The starting design is a 66-residue minibinder that lays a short strand and a helix against an inclusion body protein from Xanthomonadaceae.

Target sequence, possibly a single domain: MNHPQNPDPRSLEAIINVEVDVWRVKDSPDLVGNTPTGHYKFILDRDVVHVDAPGVPTRINYRLTKDAIARGFSFTAAFTNDYKFQLRGPYLEGSTPGAAGEDRYDTIWFLHSNTHASLISVSLQVRDSQVPDRTVAYDPQITNTPGD

Starting binder: LWRPFGPASPEDIVDFARERGLVLIVDVDGEEIEFKGLSREEQLRRLRRLMRKYGDRAEIPFEPEQ

Co-folded model of the target and the binder:
């Protein structure tokens, strides 16, 4: 039996993937933290995403690395200063199948409409499994060039 | 102004504000309640009460300290 085809080219999205690594400064004494409290170091493969696809939404994925997942980090929430309302979401994914009682999201993603030029931030909230009653955040930025 | 983007727990909301030195504000139908000068535990207690009482009617913008 052949795999069904899905030939809707008008549903194509631009996709941007950002890998997110997270370290505890207490576990790596040579690291300098980059969160407001200084206790964590976030390392992204890009701190600024630029959206330039005219006329189609862009899906922006922030994905924890396998190492960050193994260290016990997961996404919980997002905050934003999106003053031009370019973003839709957040959408949380990647929980381990079959796990009971806990959601362990390793991906948080957004749709960006790219209708008005802006410079915004999203604050990605992350839980440290070793300190489960608190979260920590990092604030990547998103810029965009809308079409004519 | 920063705001929650989608669902967030009381812990997410309070810790976001405290970590950044922002004033947590709960807006219910245009009435703003500021959470100035409170401990983390007291902010959590009050925020949980407001979210339970008002549900989706409570909006949570943040403002810089004056």
């Amino acid at each position: 039996m052949n795999h069904p085809q899905n030939p809707d080219p008008r549903s194509l999205e631009a996709i941007i993937n950002v890998e997110v690594d997270v370290w505890r400064v207490k576990d790596s004494p040579d690291l300098v933290g980059n969160t407001p409290t200084g206790h964590y170091k976030f390392i992204l493969d890009r701190d600024v995403v630029h959206v330039d696809a005219p006329g189609v939404p862009t899906r922006i994925n922030y994905r924890l690395t396998k190492d960050a997942i193994a260290r016990g980090f997961s996404f919980t929430a997002a905050f934003t200063n999106d003053y031009k309302f370019q973003l839709r979401g957040p959408y949380l994914e990647g929980s381990t199948p079959g796990a009971a009682g806990e959601d362990r999201y390793d991906t948080i993603w957004f749709l960006h409409s790219n209708t008005h030029a802006s410079l915004i931030s999203v604050s990605l909230q992350v839980r440290d499994s070793q300190v489960p009653d608190r979260t920590v955040a990092y604030d990547p930025q998103i810029t965009n060039t809308p079409g004519d | 102004l920063w705001r929650p983007f989608g669902p967030a727990s009381p812990e997410d909301i309070v810790d976001f504000a405290r970590e950044r030195g922002l004033v947590l504000i709960v807006d219910v139908d245009g009435e703003e309640i500021e959470f100035k000068g409170l401990s983390r535990e007291e902010q959590l207690r009050r925020l949980r009460r407001l979210m339970r009482k008002y549900g989706d009617r409570a909006e949570i913008p943040f403002e810089p300290e004056q």

All structures are computed, and each change in binding reflects how a prediction model scores the interface, not a measurement.

The binder's Arg3 and Phe5 form backbone hydrogen bonds with target Thr80 and Ala78, pairing the chains edge to edge. Binder Trp2, Pro4, Phe16 and Phe62 gather around target Phe79, while the first helix reaches target Pro36, Thr135 and Asp139. Each variant alters the best binder so far, called the template.

## Variant 1: Arg3Lys/Asp15Asn/Arg20Ala

Arg3 rests on target Thr80 and Phe85, Asp15 hydrogen-bonds to the target's Thr135 backbone, and Arg20 bonds to target Ser123 and Asp139. Predicted binding is much weaker, and the model finds no reliable placement. Losing the Asp139 salt bridge with nothing to compensate may contribute.

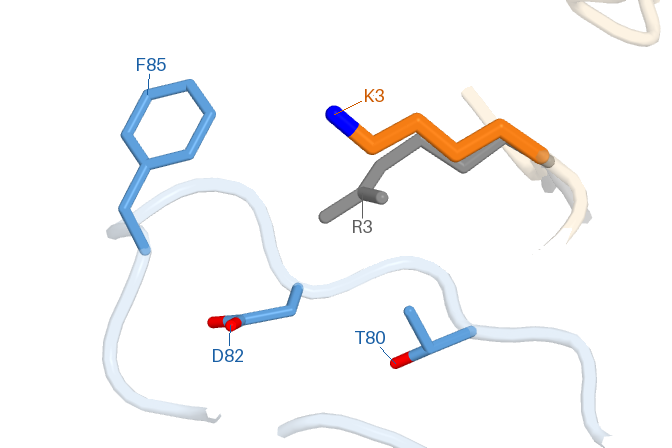
Arg3Lys beside target Thr80, Asp82 and Phe85, with the old side chain gray, the new one orange and target residues blue. These views use one predicted model apiece and draw its polar contacts as dashes; the discussion ignores those that don't recur across predictions.

## Variant 2: Phe5Leu/Asp15Arg

Phe5 occupies a hydrophobic patch around target Leu87, Pro90 and Phe110, and Asp15 bonds to target Thr135. The modelled interaction gets much stronger, making this the template. Leu5 keeps the backbone bond and much of the packing, whereas Arg15 only grazes the target. Binder Arg3 also gains a bond to the target's Asp82 backbone. A smaller residue at position 5 may let the strand settle better, though neither replacement is tested alone.

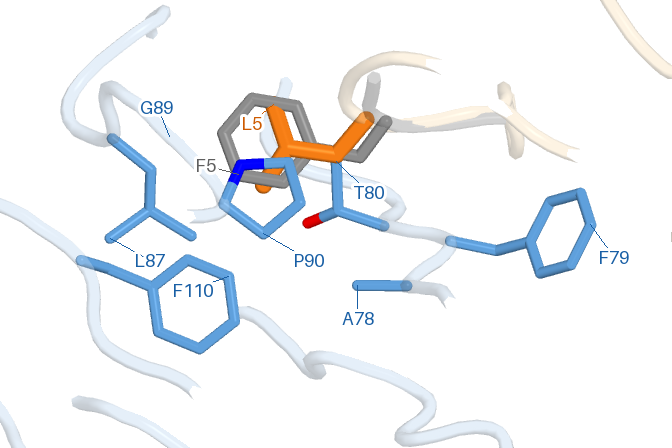
Phe5Leu among target Ala78, Leu87, Pro90 and Phe110.

## Variant 3: Asp12Ala/Arg15Asn/Pro61Thr

Asp12 lies against target Phe79, Arg15 brushes target Asp133 and Thr135, and Pro61 makes no lasting contact. Computed binding goes up, and all three replacements carry forward. Asn15 hydrogen-bonds to target Thr135, Ala12 hardly reaches Phe79, and Thr61 stays off the interface. Both the new bond and the removal of a charge beside an aromatic ring could help.

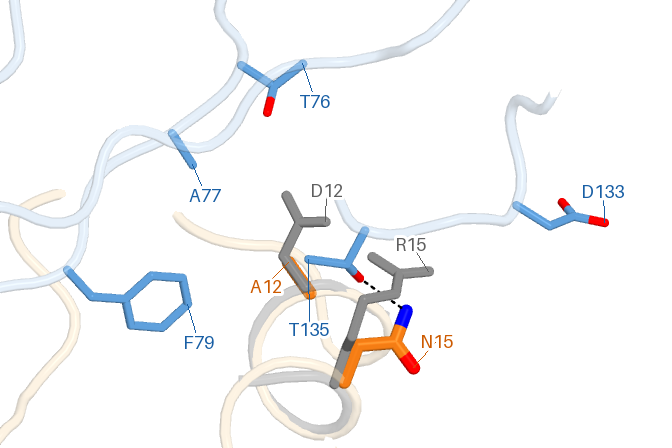
Asp12Ala and Arg15Asn near target Phe79, Asp133 and Thr135.

## Variant 4: Leu5Ile/Phe16Tyr/Arg20Phe

Leu5 sits in the hydrophobic patch, Phe16 leans on target Phe79, and Arg20 bonds to target Ser123 and Asp139. This is a better predicted binder and becomes the template. Ile5 adds contact with Phe79, Tyr16 hydrogen-bonds to Ser123, and Phe20 covers target Pro36 and Ala137. Binder Glu19 gains a bond to the Ala137 backbone. Tyrosine seems to take over part of arginine's polar role, freeing position 20 for nonpolar packing.

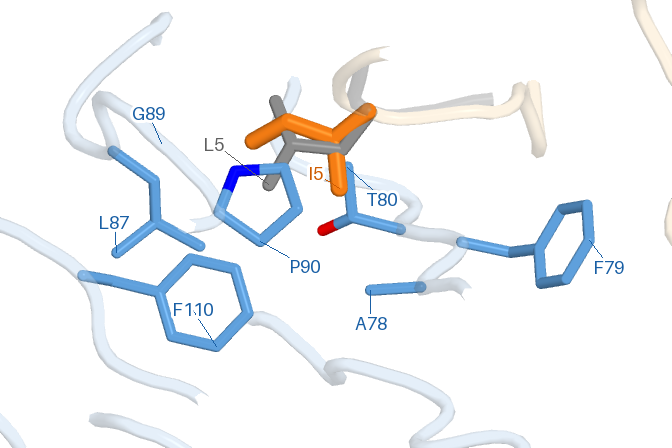
Leu5Ile among target Phe79, Leu87, Pro90 and Phe110.

## Variant 5: Trp2Phe/Ile5Ser/Ala12Gln

Trp2 spans target Phe79, Asn81 and Ser121, Ile5 fills the hydrophobic patch, and Ala12's backbone bonds to target Gln125. Computed binding drops sharply, leaving no trustworthy pose. Small, polar serine probably suits the patch poorly, although the other replacements may also cost.

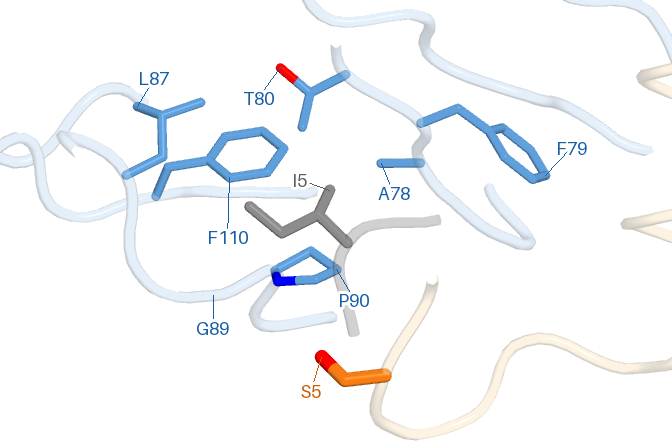
Ile5Ser, overlaid on the template's pose, near target Leu87 and Phe110.

## Variant 6: Leu1Phe/Phe20Ile/Phe62Tyr

Leu1 skims target Thr80 and Asn81, Phe20 covers target Pro36 and Ala137, and Phe62 meets target Phe79. The variant is inferior by the score. Phe1 and Tyr62 keep their predecessors' contacts, but Ile20 loses Ala137 and scarcely reaches Pro36, suggesting that this surface favors a broad ring.

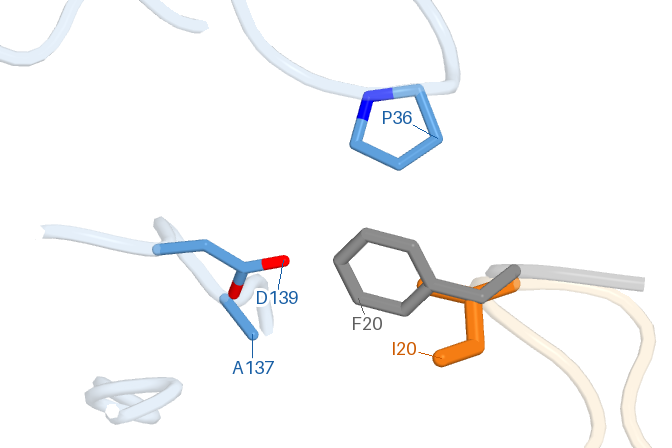
Phe20Ile beside target Pro36, Ala137 and Asp139.

## Variant 7: Leu1Val/Arg3Asp/Ala12Thr

Leu1 is peripheral, Arg3 engages target Thr80, Asp82 and Phe85, and Ala12 bonds to target Gln125. The modelled interaction gets far weaker, with no dependable pose. Aspartate at position 3 lacks arginine's reach and may be repelled by Asp82.

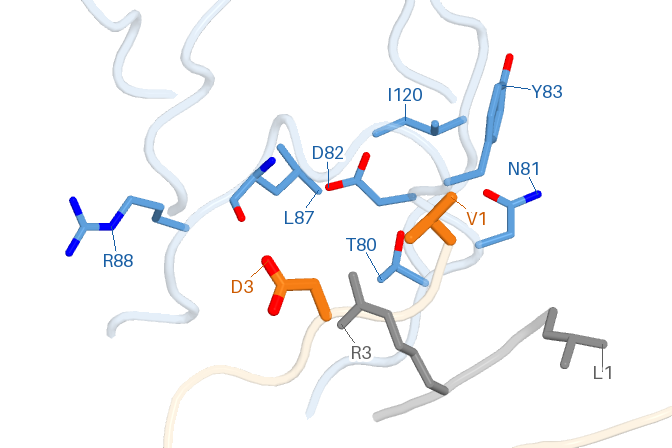
Arg3Asp and Leu1Val, overlaid on the template's pose, near target Thr80, Asn81 and Asp82.

## Variant 8: Ile13Glu/Phe20Ile

Ile13 lightly touches target Phe79, while Phe20 rests on target Pro36 and Ala137. Predicted binding is much weaker, and the placement becomes uncertain. Variant 6 holds its pose with Ile20, so suspicion falls on Glu13, whose charge may disturb nonpolar packing beside the helix.

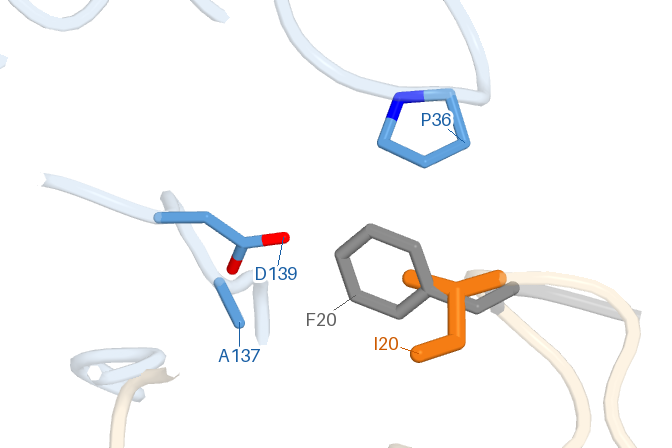
Phe20Ile, overlaid on the template's pose, near target Pro36 and Ala137.

## Variant 9: Trp2Ala/Tyr16Trp

Trp2 and Tyr16 both contact target Phe79, and Tyr16 bonds to target Ser123. The result is a far poorer predicted binder that cannot be placed reliably. Alanine removes a large packing surface, and tryptophan adds bulk without tyrosine's hydroxyl; either could be responsible.

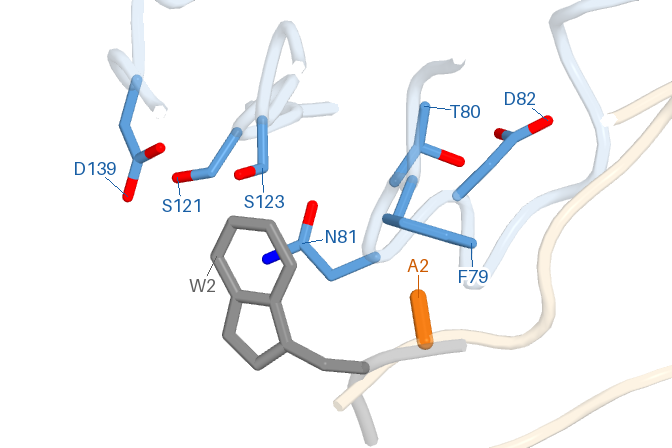
Trp2Ala beside target Phe79, Asn81 and Ser121.

## Variant 10: Arg3Ser/Ile13Val/Arg40Lys

Arg3 reaches target Asp82 and Phe85, whereas Ile13 and Arg40 merely graze target Phe79 and Asp133, respectively. Computed binding goes down steeply, and no clear pose emerges. Serine is the least conservative replacement and is probably too short to keep Arg3's side-chain contacts.

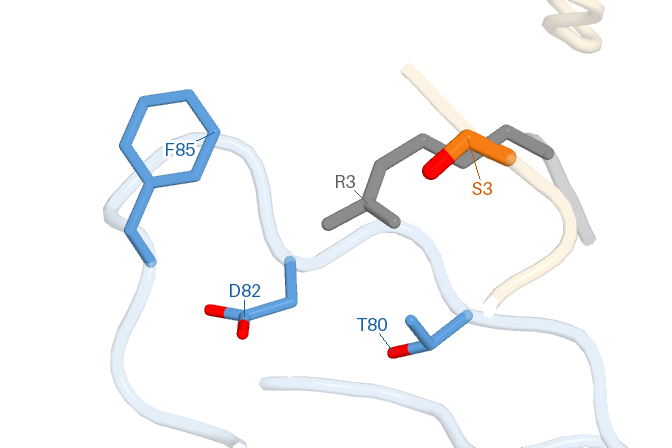
Arg3Ser beside target Thr80, Asp82 and Phe85.

## Variant 11: Ala12Ser/Glu19Ser/Phe62Tyr

Ala12 bonds to target Gln125, and Phe62 touches target Phe79. Glu19 lies along target Pro36 and Val136 and bonds to the Ala137 backbone. By the score, this variant is far inferior. Ser12 adds a hydrogen bond to Gln125 and Tyr62 retains its contact, but Ser19 loses the bond and most of the packing. That loss plausibly outweighs the added bond.

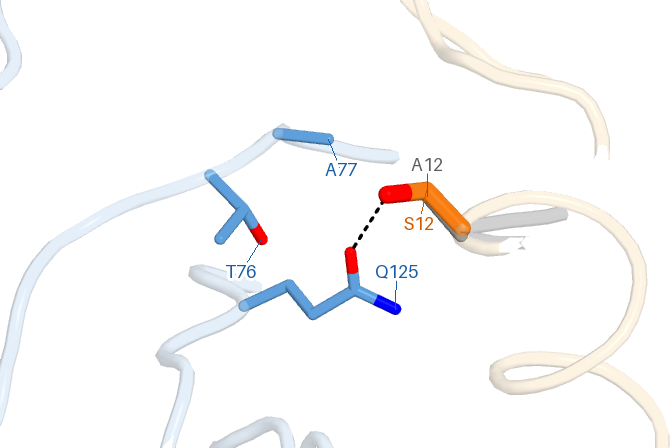
Ala12Ser beside target Thr76, Ala77 and Gln125.

## Variant 12: Arg3Asn/Ala8Ile/Glu19Val

Arg3 and Glu19 bond to the target backbone at Asp82 and Ala137, and Ala8 brushes target Ala77. Predicted binding is far weaker, without a credible pose. Both bonds are likely at risk, since asparagine is short and valine's side chain cannot hydrogen-bond.

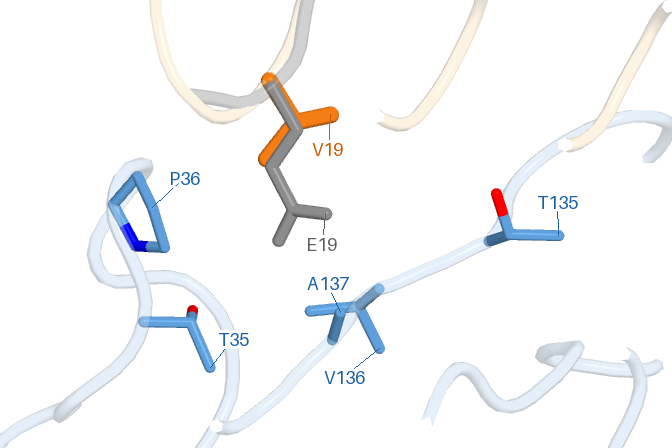
Glu19Val, overlaid on the template's pose, near target Pro36, Val136 and Ala137.

## Variant 13: Arg3Pro/Ala8Lys/Phe20Arg

Arg3 pairs with the target's Thr80 backbone, Ala8 borders target Ala77, and Phe20 covers target Pro36. The modelled interaction weakens greatly, and the pose is unresolved. Proline has no backbone NH and may break the strand pairing. Arg20 seems a less likely cause, as earlier templates dock with it.

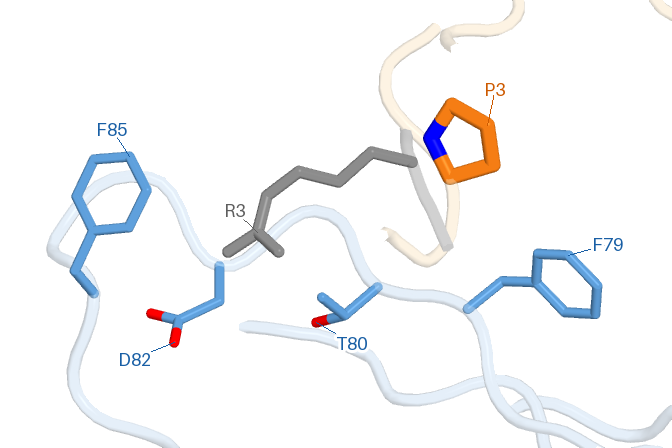
Arg3Pro, overlaid on the template's pose, near target Thr80, Asp82 and Phe85.

## Variant 14: Gly6Glu/Asn15Tyr/Glu19Lys

Gly6 skirts target Gly89 and Pro90, Asn15 bonds to target Asp133 and Thr135, and Glu19 bonds to target Ala137. Computed binding falls far below the template's, with no settled placement. The helix may lose its hydrogen bonds, and replacing glycine could strain the binder's loop.

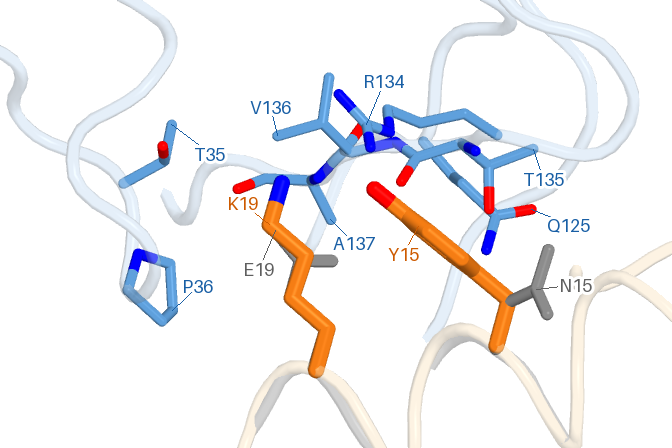
Glu19Lys and Asn15Tyr, overlaid on the template's pose, near target Pro36, Thr135 and Ala137.

## Variant 15: Leu1Glu/Pro4Val/Phe62Trp

Leu1 sits at the rim, while Pro4 and Phe62 press against target Phe79. This is a much poorer predicted binder, lacking a convincing pose. Both replacements around Phe79 remain hydrophobic, which hints that shape matters there too.

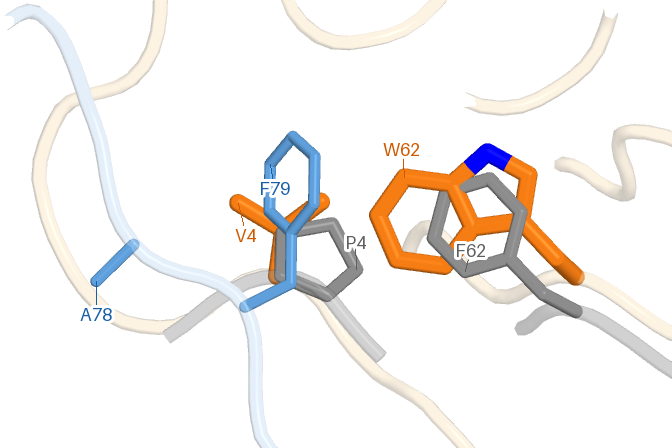
Pro4Val and Phe62Trp beside target Ala78 and Phe79.

## Variant 16: Leu1Gln/Pro4Glu/Gly6Tyr

Leu1 skims target Thr80, Pro4 contacts target Phe79, and Gly6 passes target Gly89 and Pro90. Predicted binding is much weaker, and the model cannot position the binder with confidence. A charge beside Phe79 or a bulky ring in the loop could unseat the strand.

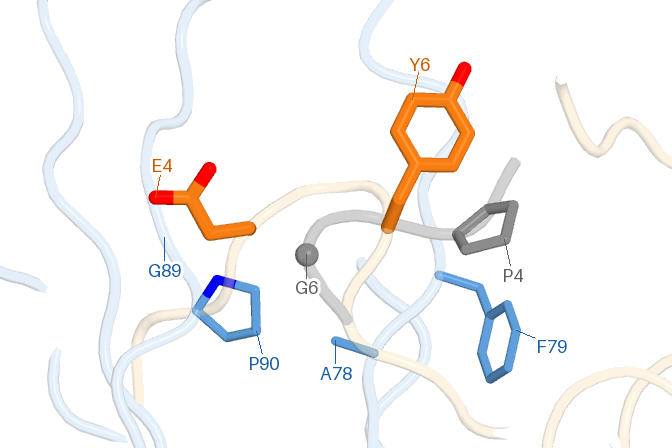
Gly6Tyr and Pro4Glu, overlaid on the template's pose, near target Phe79, Gly89 and Pro90.

## What the predictions favor

The best design is variant 4, whose predicted binding is far stronger than the starting design's. It carries Phe5Ile/Asp12Ala/Asp15Asn/Phe16Tyr/Arg20Phe/Pro61Thr.

Final binder: LWRPIGPASPEAIVNYAREFGLVLIVDVDGEEIEFKGLSREEQLRRLRRLMRKYGDRAEITFEPEQ

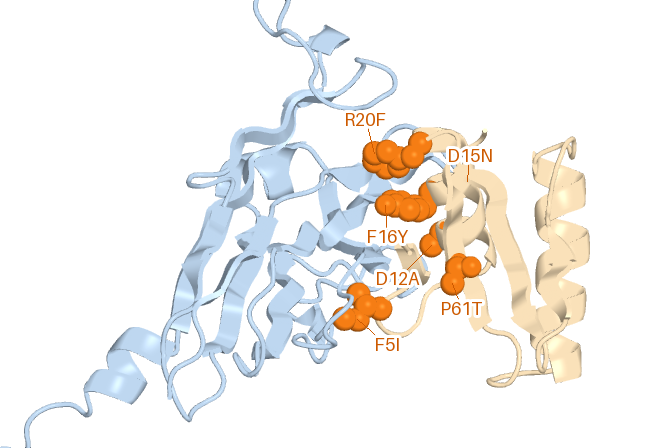
The final complex, with the target pale blue, the binder pale orange and side chains that differ from the start as orange spheres.

Because replacements always come in groups, preferences at single positions are inferences. The predictions favor a binder strand paired with target Ala78 and Thr80, with Arg3 reaching target Asp82 and leucine or isoleucine at position 5 against target Leu87 and Phe110. Binder Trp2, Pro4, Tyr16 and Phe62 enclose target Phe79.

Along the binder's helix, they favor a small Ala12, hydrogen bonding from Asn15, Tyr16 and Glu19, and an aromatic ring at position 20 over target Pro36 and Ala137. They disfavor shortening binder residues 2, 3 or 19, placing polar or charged side chains at 4, 5 or 13, and adding bulk at Gly6.